# Fitting a nanobody to a putative endonuclease domain

The target is a putative restriction endonuclease domain-containing protein from Myxococcota, and the sequence used may be just one domain of it. The site of interest takes in strands, helices and loops, with both hydrophobic and charged side chains.

Target sequence: MRKAAVYAAAGIPEYWIVNLHDDVVEVSRAPQREARAYTETRVARRGERLELVALPGTSAAVDDLLPED

The binder is a nanobody (VHH), numbered sequentially along its chain rather than by an antibody convention.

Starting sequence: QVQLQESGGGLVQAGGSLRLSCAASGSGFSDYIMDWDRQAPGKQRELVATIDTGGSTDYADSVKGRFTISRDNAKNTVYLQMNSLKPEDTAVYYCNAPRLLAGRPIIEYWGQGTQVTVSS

Predicted structure:
């Protein structure tokens, strides 16, 4: 069972995994409904900010999503 | 954002049972979909069981009939009852609480988890 495929098939704009093992946020964007997949992926690290696709001008700091050092 | 704490893992012989608990803090627990995921060494993360806000459940094929997810909204707790355990169920088990909000990403946390080890 693949969560990303379910979310992409539903047209969910973004899916973020806060990976506490690697201390990163794994970001999936640009869902393709028929392919049931996101076509853009990236890894965001401390010191970076992530803008929200559906709310331009709104962002979240990766440091705020991860526990303090 | 809900804070989640898994417990109940351990070492068990094949054929045995364990019950995992996931205690949530924060408000709005009854509004969250609650999932149990697992990751064994060298394998991809796998959704094991999900329970929605109305109590509807779904399971991975590999655990159907053996595992049961449940929730107690009064105690802000999700459980995973694992019966007829097999060595292939050995993994770190994670609780998470995806929530769908308009205009917001779905965010999953993958933290420390609770280790389940099933010996033959």
């Amino acid at each position: 069972m693949r969560k990303a495929a379910v979310y992409a098939a539903a047209g969910i704009p973004e899916y973020w995994i806060v990976n506490l093992h690697d201390d990163v946020v794994e970001v999936s964007r640009a869902p393709q409904r028929e392919a049931r997949a996101y076509t853009e992926t990236r890894v965001a690290r401390r010191g970076e900010r992530l803008e929200l696709v559906a709310l331009p001008g709104t962002s979240a700091a990766v440091d705020d999503l991860l526990p303090e050092d | 954002q809900v804070q989640l704490q898994e417990s109940g893992g351990g070492l068990v012989q094949a054929g045995g049972s364990l019950r995992l608990s996931c205690a949530a803090s924060g408000s709005g627990f009854s509004d969250y979909i609650m999932d149990w995921d697992r990751q064994a060494p060298g394998k991809q993360r796998e959704l094991v069981a999900t329970i929605d806000t109305g109590g509807s459940t779904d399971y991975a094929d590999s655990v159907k009939g053996r595992f049961t997810i449940s929730r107690d909204n009064a105690k802000n707790t999700v459980y995973l009852q694992m019966n007829s355990l097999k060595p292939e169920d050995t993994a770190v088990y994670y609780c998470n609480a995806p929530r769908l909000l308009a205009g917001r990403p779905i965010i999953e946390y993958w933290g420390q988890g609770t280790q389940v080890t099933v010996s033959s």

All structures and outcomes here are computed, and none is measured in an assay. Each design mutates the incumbent, the best binder so far, and replaces it only if predicted to bind better. The first incumbent is the starting nanobody, which the modelling cannot place confidently on the target.

## 1. Y59F/E108R

Y59F/E108R seems, in the prediction, to hurt binding. The binder loses a hydroxyl at position 59 in CDR2 and reverses a charge at 108 in CDR3. Neither version has a reliable pose, so contacts cannot explain the result.

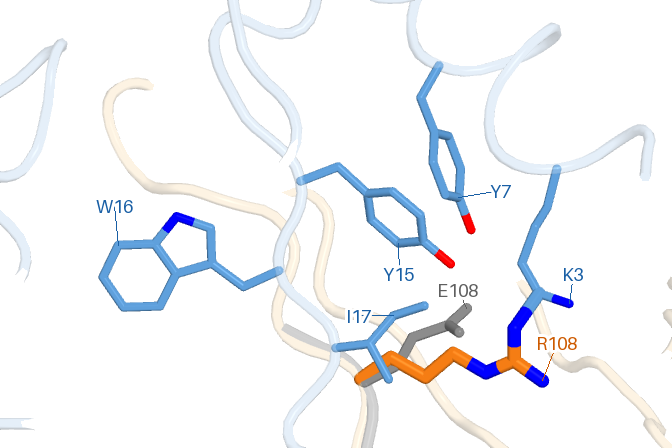
E108R beside target Lys3, Tyr7 and Tyr15, with the old side chain gray, the new one orange and the target's residues blue. Throughout, dashed lines are the polar contacts of just the one model drawn; some don't hold up in repeat predictions, and the text doesn't count them.

## 2. I106G/I107F

The I106G/I107F variant is expected to bind less tightly than the incumbent. In CDR3, one isoleucine gives way to flexible glycine and its neighbor to an aromatic ring. Lost hydrophobic surface or added bulk could be responsible, but the placement remains uncertain.

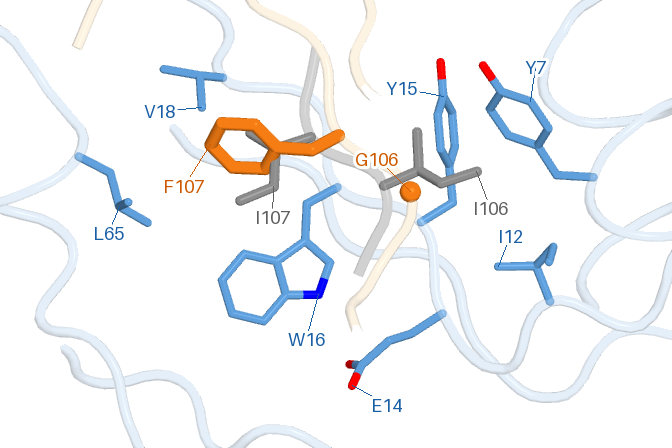
I106G/I107F near target Tyr7, Ile12, Tyr15 and Trp16.

## 3. E108I/Y109S

For E108I/Y109S, the computed result is a loss relative to the incumbent. These mutations remove an acid and an aromatic ring from the end of CDR3. With no dependable pose before or after, their effects cannot be traced.

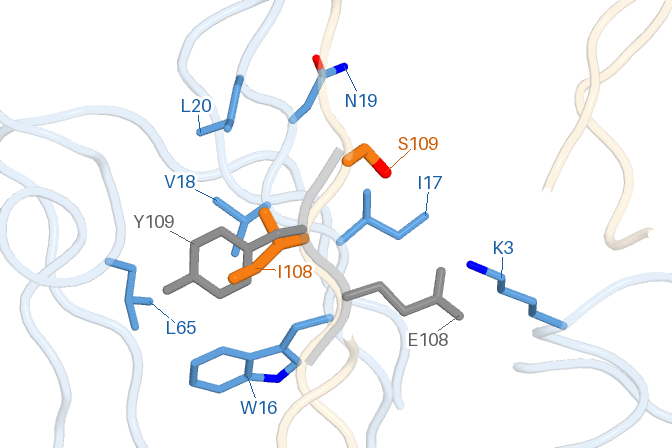
E108I/Y109S near target Lys3, Trp16 and Val18.

## 4. N96R/R104Q

N96R/R104Q performs worse than the incumbent in the modelling. The pair effectively moves a positive charge from the middle of CDR3 to its base. The complex is still too uncertain to show why this fares poorly.

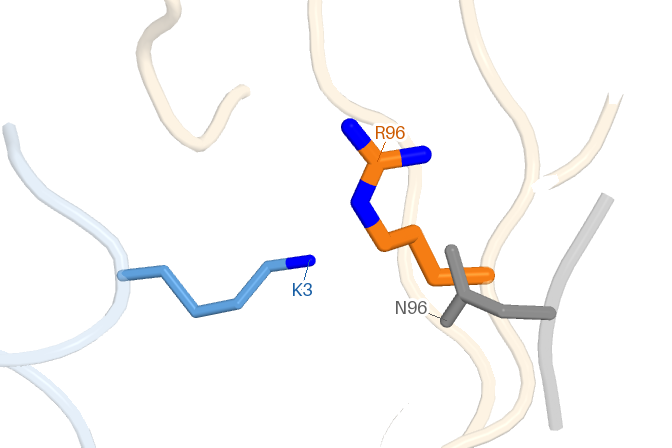
N96R beside target Lys3.

## 5. D35A/G103A

D35A/G103A is predicted to hurt binding. The binder gives up a carboxylate in CDR1 and some backbone freedom in CDR3. Again there is no trustworthy pose to interpret, and the starting sequence remains the incumbent.

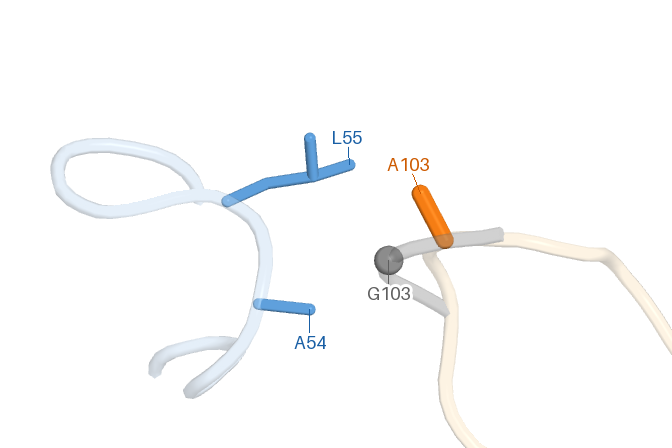
G103A near target Ala54 and Leu55.

## 6. L101M/R104N

The L101M/R104N variant should, by computation, bind more tightly than the incumbent, and it takes over. A credible pose now appears. In CDR3, the new Asn104 grazes target Leu52 and Leu55, while the flexible Met101 finds no consistent partner. Such light contact does not explain the gain, and neither mutation can be credited alone.

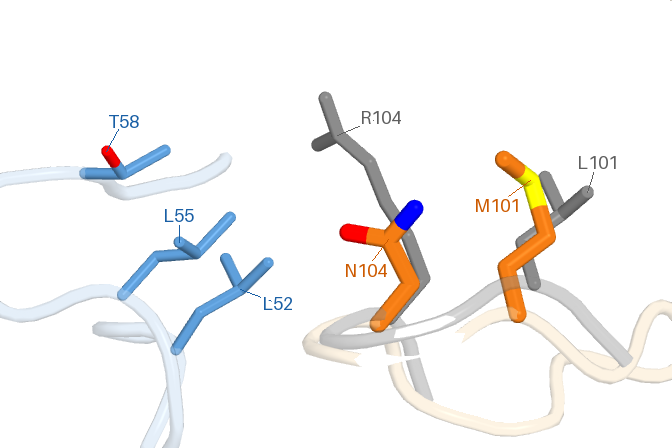
L101M/R104N near target Leu52, Leu55 and Thr58.

## 7. N96A/I107D

The predicted result for N96A/I107D is a loss relative to the incumbent. Beforehand, binder Asn96 brushes target Lys3 and binder Ile107 rests against target Trp16. Afterwards, the pose is no longer reliable. Placing a carboxylate against an indole ring is a plausible cost, although losing the asparagine may also contribute.

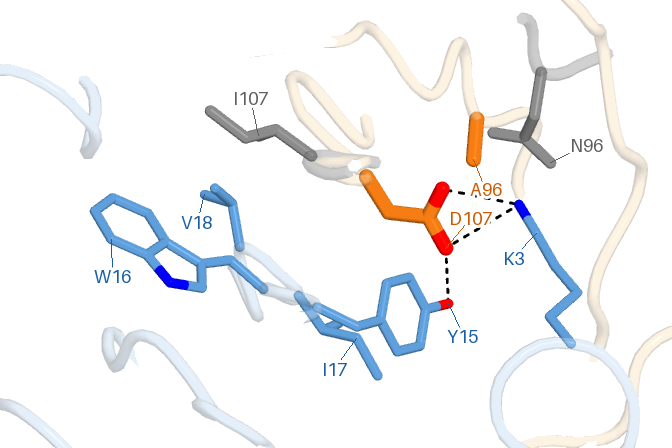
N96A/I107D near target Lys3, Trp16 and Val18.

## 8. P105K/I107V

P105K/I107V performs better than the incumbent in the prediction, and both mutations are carried forward. Binder Pro105 lies against target Glu14, Trp16 and Leu52, and lysine retains the first two. Val107 only skims target Trp16 and Val18, where isoleucine sat firmly on Trp16. Meanwhile, binder Asn104 settles onto target Pro13. Since the mutated residues themselves pack less, the benefit may come from a repositioned loop.

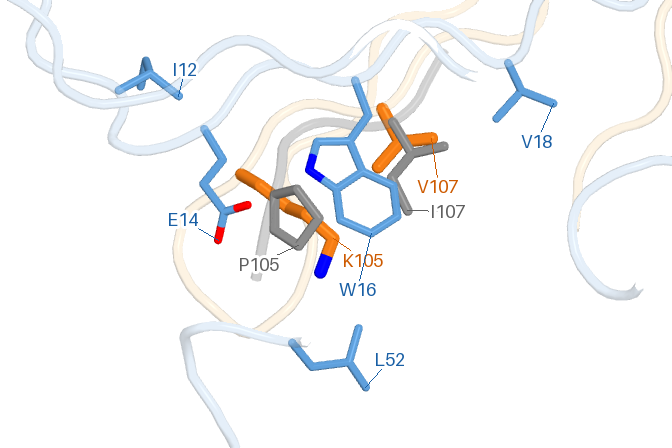
P105K/I107V near target Glu14, Trp16, Val18 and Leu52.

## 9. N96Y/L100S

N96Y/L100S seems to hurt predicted binding severely. In the incumbent, binder Asn96 just reaches target Lys3 and Leu100 has no regular target contact. The variant cannot be placed with confidence. Tyrosine may crowd the base of CDR3, or leucine may support the loop's shape, but the sparse contacts settle neither possibility.

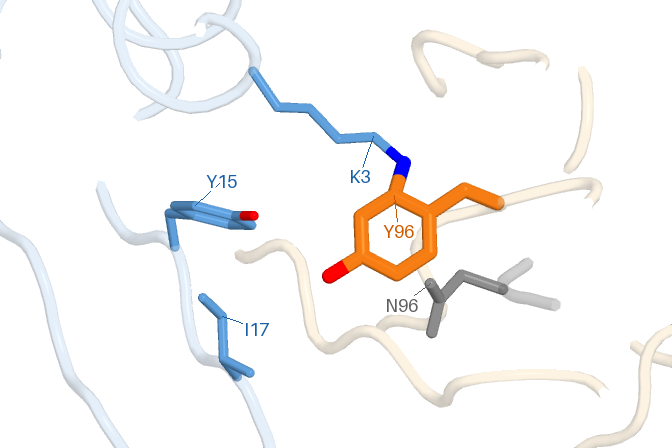
N96Y near target Lys3, Tyr15 and Ile17.

## 10. P98A/G103L

The P98A/G103L variant is expected to bind far less tightly than the incumbent. Binder Pro98 and Gly103 make only glancing contact with target Tyr7 and Ala54, respectively, yet replacing them leaves no dependable pose. Proline restricts a backbone and glycine permits unusual turns, so the pair may matter chiefly for the conformation of CDR3.

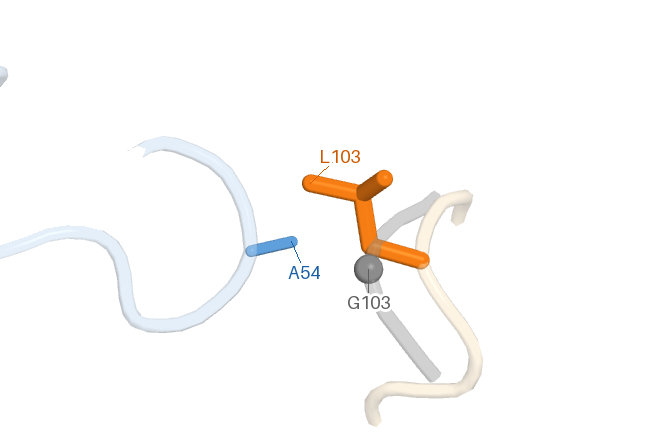
G103L beside target Ala54.

## 11. N104R/K105G

For N104R/K105G, the computed result is a large gain, making this the new incumbent. The restored binder Arg104 lies on target Pro13, as asparagine did. Lys105 had leaned on target Glu14 and Trp16, whereas glycine only brushes Ile12, Pro13 and Glu14.

Binder Met101 now packs against Glu14 and Trp16, the very residues the lysine covered. Removing that side chain may make room for methionine, whose pliable thioether suits an aromatic surface. The arginine's share of the gain cannot be separated.

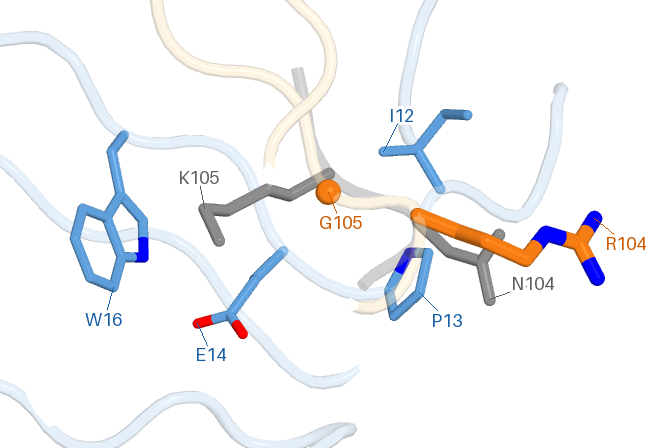
N104R/K105G near target Ile12, Pro13, Glu14 and Trp16.

## 12. G105T/I106N

G105T/I106N performs far worse than the incumbent in the modelling. Before mutation, binder Gly105 skims target residues 12 to 14. Binder Ile106 nestles against target Tyr7, Ile12 and Tyr15, and its backbone hydrogen-bonds to those of Glu14 and Trp16. The variant has no reliable pose. A polar amide is probably a poor match for this hydrophobic cluster, and branched threonine may also constrain the loop unfavorably.

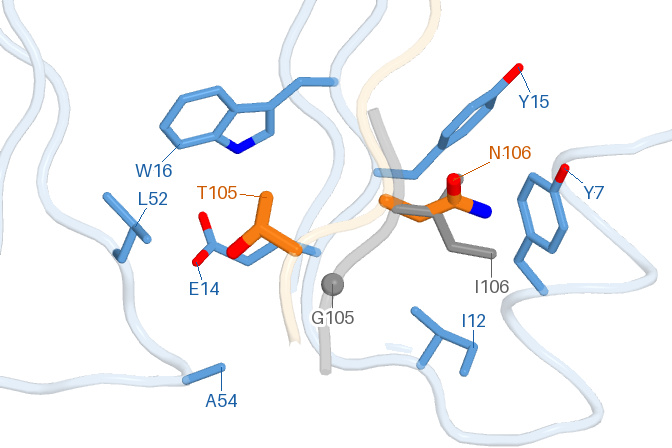
G105T/I106N near target Tyr7, Ile12, Glu14, Tyr15 and Trp16.

## 13. R104N/E108D

R104N/E108D is predicted to hurt binding. At binder position 104, packing on target Pro13 fades to light contact with Ile12 and Pro13. Binder Glu108 forms a salt bridge with target Lys3, and both hydrogen-bonds to and packs against Tyr7 and Tyr15. Aspartate, one methylene shorter, keeps Lys3, Tyr15 and the backbone bonds to Trp16 and Val18, but loses Tyr7.

The binder's framework also loses packing, at Asp37 with target Lys3, Gln44 with Arg2, and Arg45 with Ile17. The shorter acid may shift the whole binder, though the two mutations act together here.

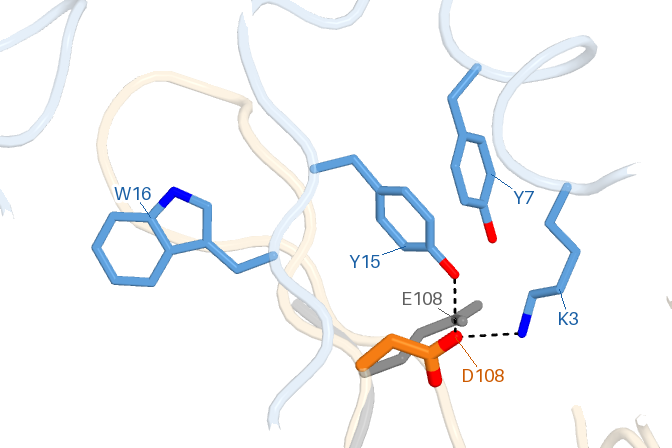
E108D among target Lys3, Tyr7, Tyr15 and Trp16.

## 14. A102R/E108D

The A102R/E108D variant should, by computation, bind far less tightly than the incumbent. Arginine at binder position 102 lies against target Leu55 just as alanine does. Asp108 again loses target Tyr7, and binder Arg45 again leaves target Ile17. The repetition suggests that glutamate's reach matters, without isolating it. A bulky charge beside leucine might add to the penalty, but the contacts do not explain its size.

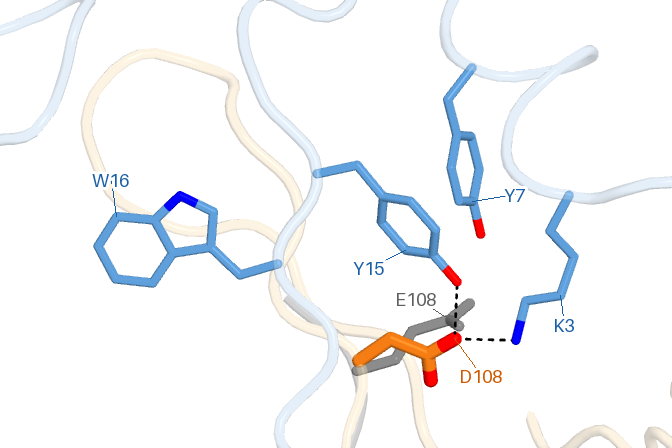
E108D with target Lys3, Tyr7, Tyr15 and Trp16.

## 15. G103E/Y109N

The predicted result for G103E/Y109N is a loss relative to the incumbent. Binder Gly103 grazes target Pro13, Ala54 and Leu55, while glutamate holds no lasting contact. Asn109 still sits on target Val18, as tyrosine did, and binder Arg104 gains packing on target Ala54. That addition evidently falls short, perhaps because the turn is strained or because a small amide covers valine less well than a ring.

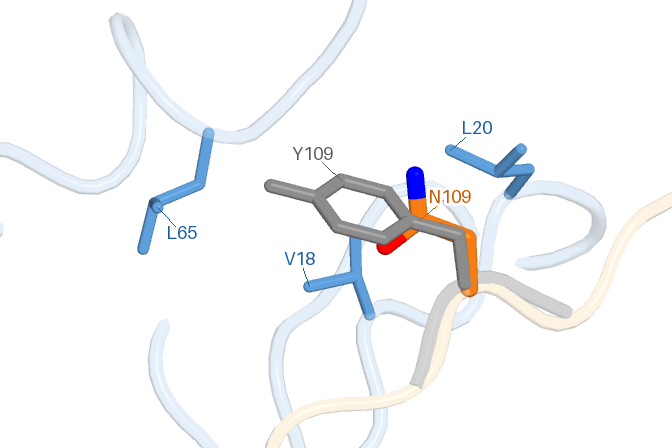
Y109N near target Val18, Leu20 and Leu65.

## 16. Y59V/Y109G

Y59V/Y109G performs worse than the incumbent in the prediction. Neither tyrosine nor valine at binder position 59 engages the target consistently. At 109, glycine reduces packing on target Val18 to a faint touch, and neighboring Glu108 loses its hydrogen bond to target Tyr7. The ring may both cover Val18 and steady this stretch of CDR3, although an indirect effect from position 59 remains possible.

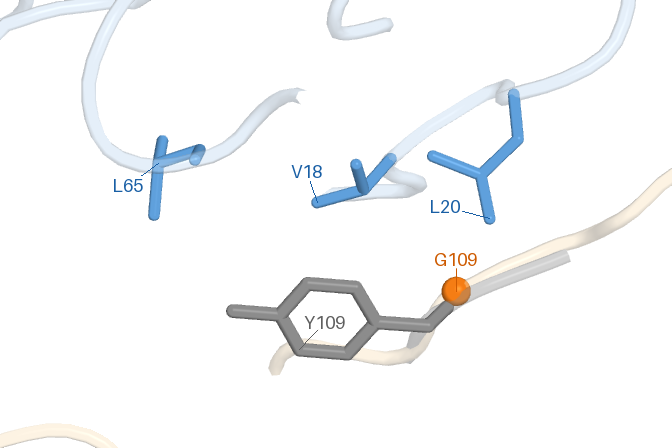
Y109G near target Val18, Leu20 and Leu65.

## The resulting binder

Design 11 is the best overall. It differs from the start by L101M/P105G/I107V, with position 104 back at arginine. It is predicted to bind far better than the starting nanobody, and its modelled interface is moderately confident.

Final sequence: QVQLQESGGGLVQAGGSLRLSCAASGSGFSDYIMDWDRQAPGKQRELVATIDTGGSTDYADSVKGRFTISRDNAKNTVYLQMNSLKPEDTAVYYCNAPRLMAGRGIVEYWGQGTQVTVSS

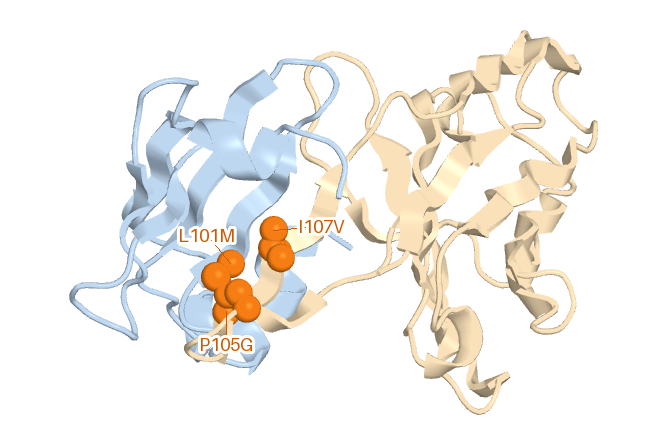
The whole final complex, with the target pale blue, the binder pale orange and the side chains that differ from the start as orange spheres.

## What this target wants

The predictions favor a binder that runs alongside the target's strand. Binder Ile106, Glu108 and framework Trp110 supply backbone hydrogen bonds to target Glu14, Trp16, Val18 and Leu20. Their side chains suit the neighboring surface: a hydrophobe at 106 for Tyr7, Ile12 and Tyr15, an acid at 108 long enough to reach Lys3 and both tyrosines, and a ring at 110 over Ile17.

Binder Met101 and Val107 provide nonpolar cover for target Trp16, and Tyr109 does so for Val18. Between them, the favored loop has small residues at 102, 103 and 105, with Ala102 on target Leu55 and Arg104 on Pro13.

The target's amino terminus provides a second anchor. Its Lys3 forms salt bridges with binder Asp35 and Asp37, and binder residues 44 to 47 hydrogen-bond to its first three residues. Binder Arg45 also pairs with target Glu26. These framework positions are never mutated, so their role rests on the modelled structure alone.

Because every design pairs two mutations, the warnings are inferences. The predictions disfavor polar replacements at 106 or 107, shortening or removing the acid at 108, and removing Asp35 or the ring at 109. They also argue against replacing Asn96, Pro98, Leu100 or Gly103, which touch the target little or not at all but may hold CDR3 in shape.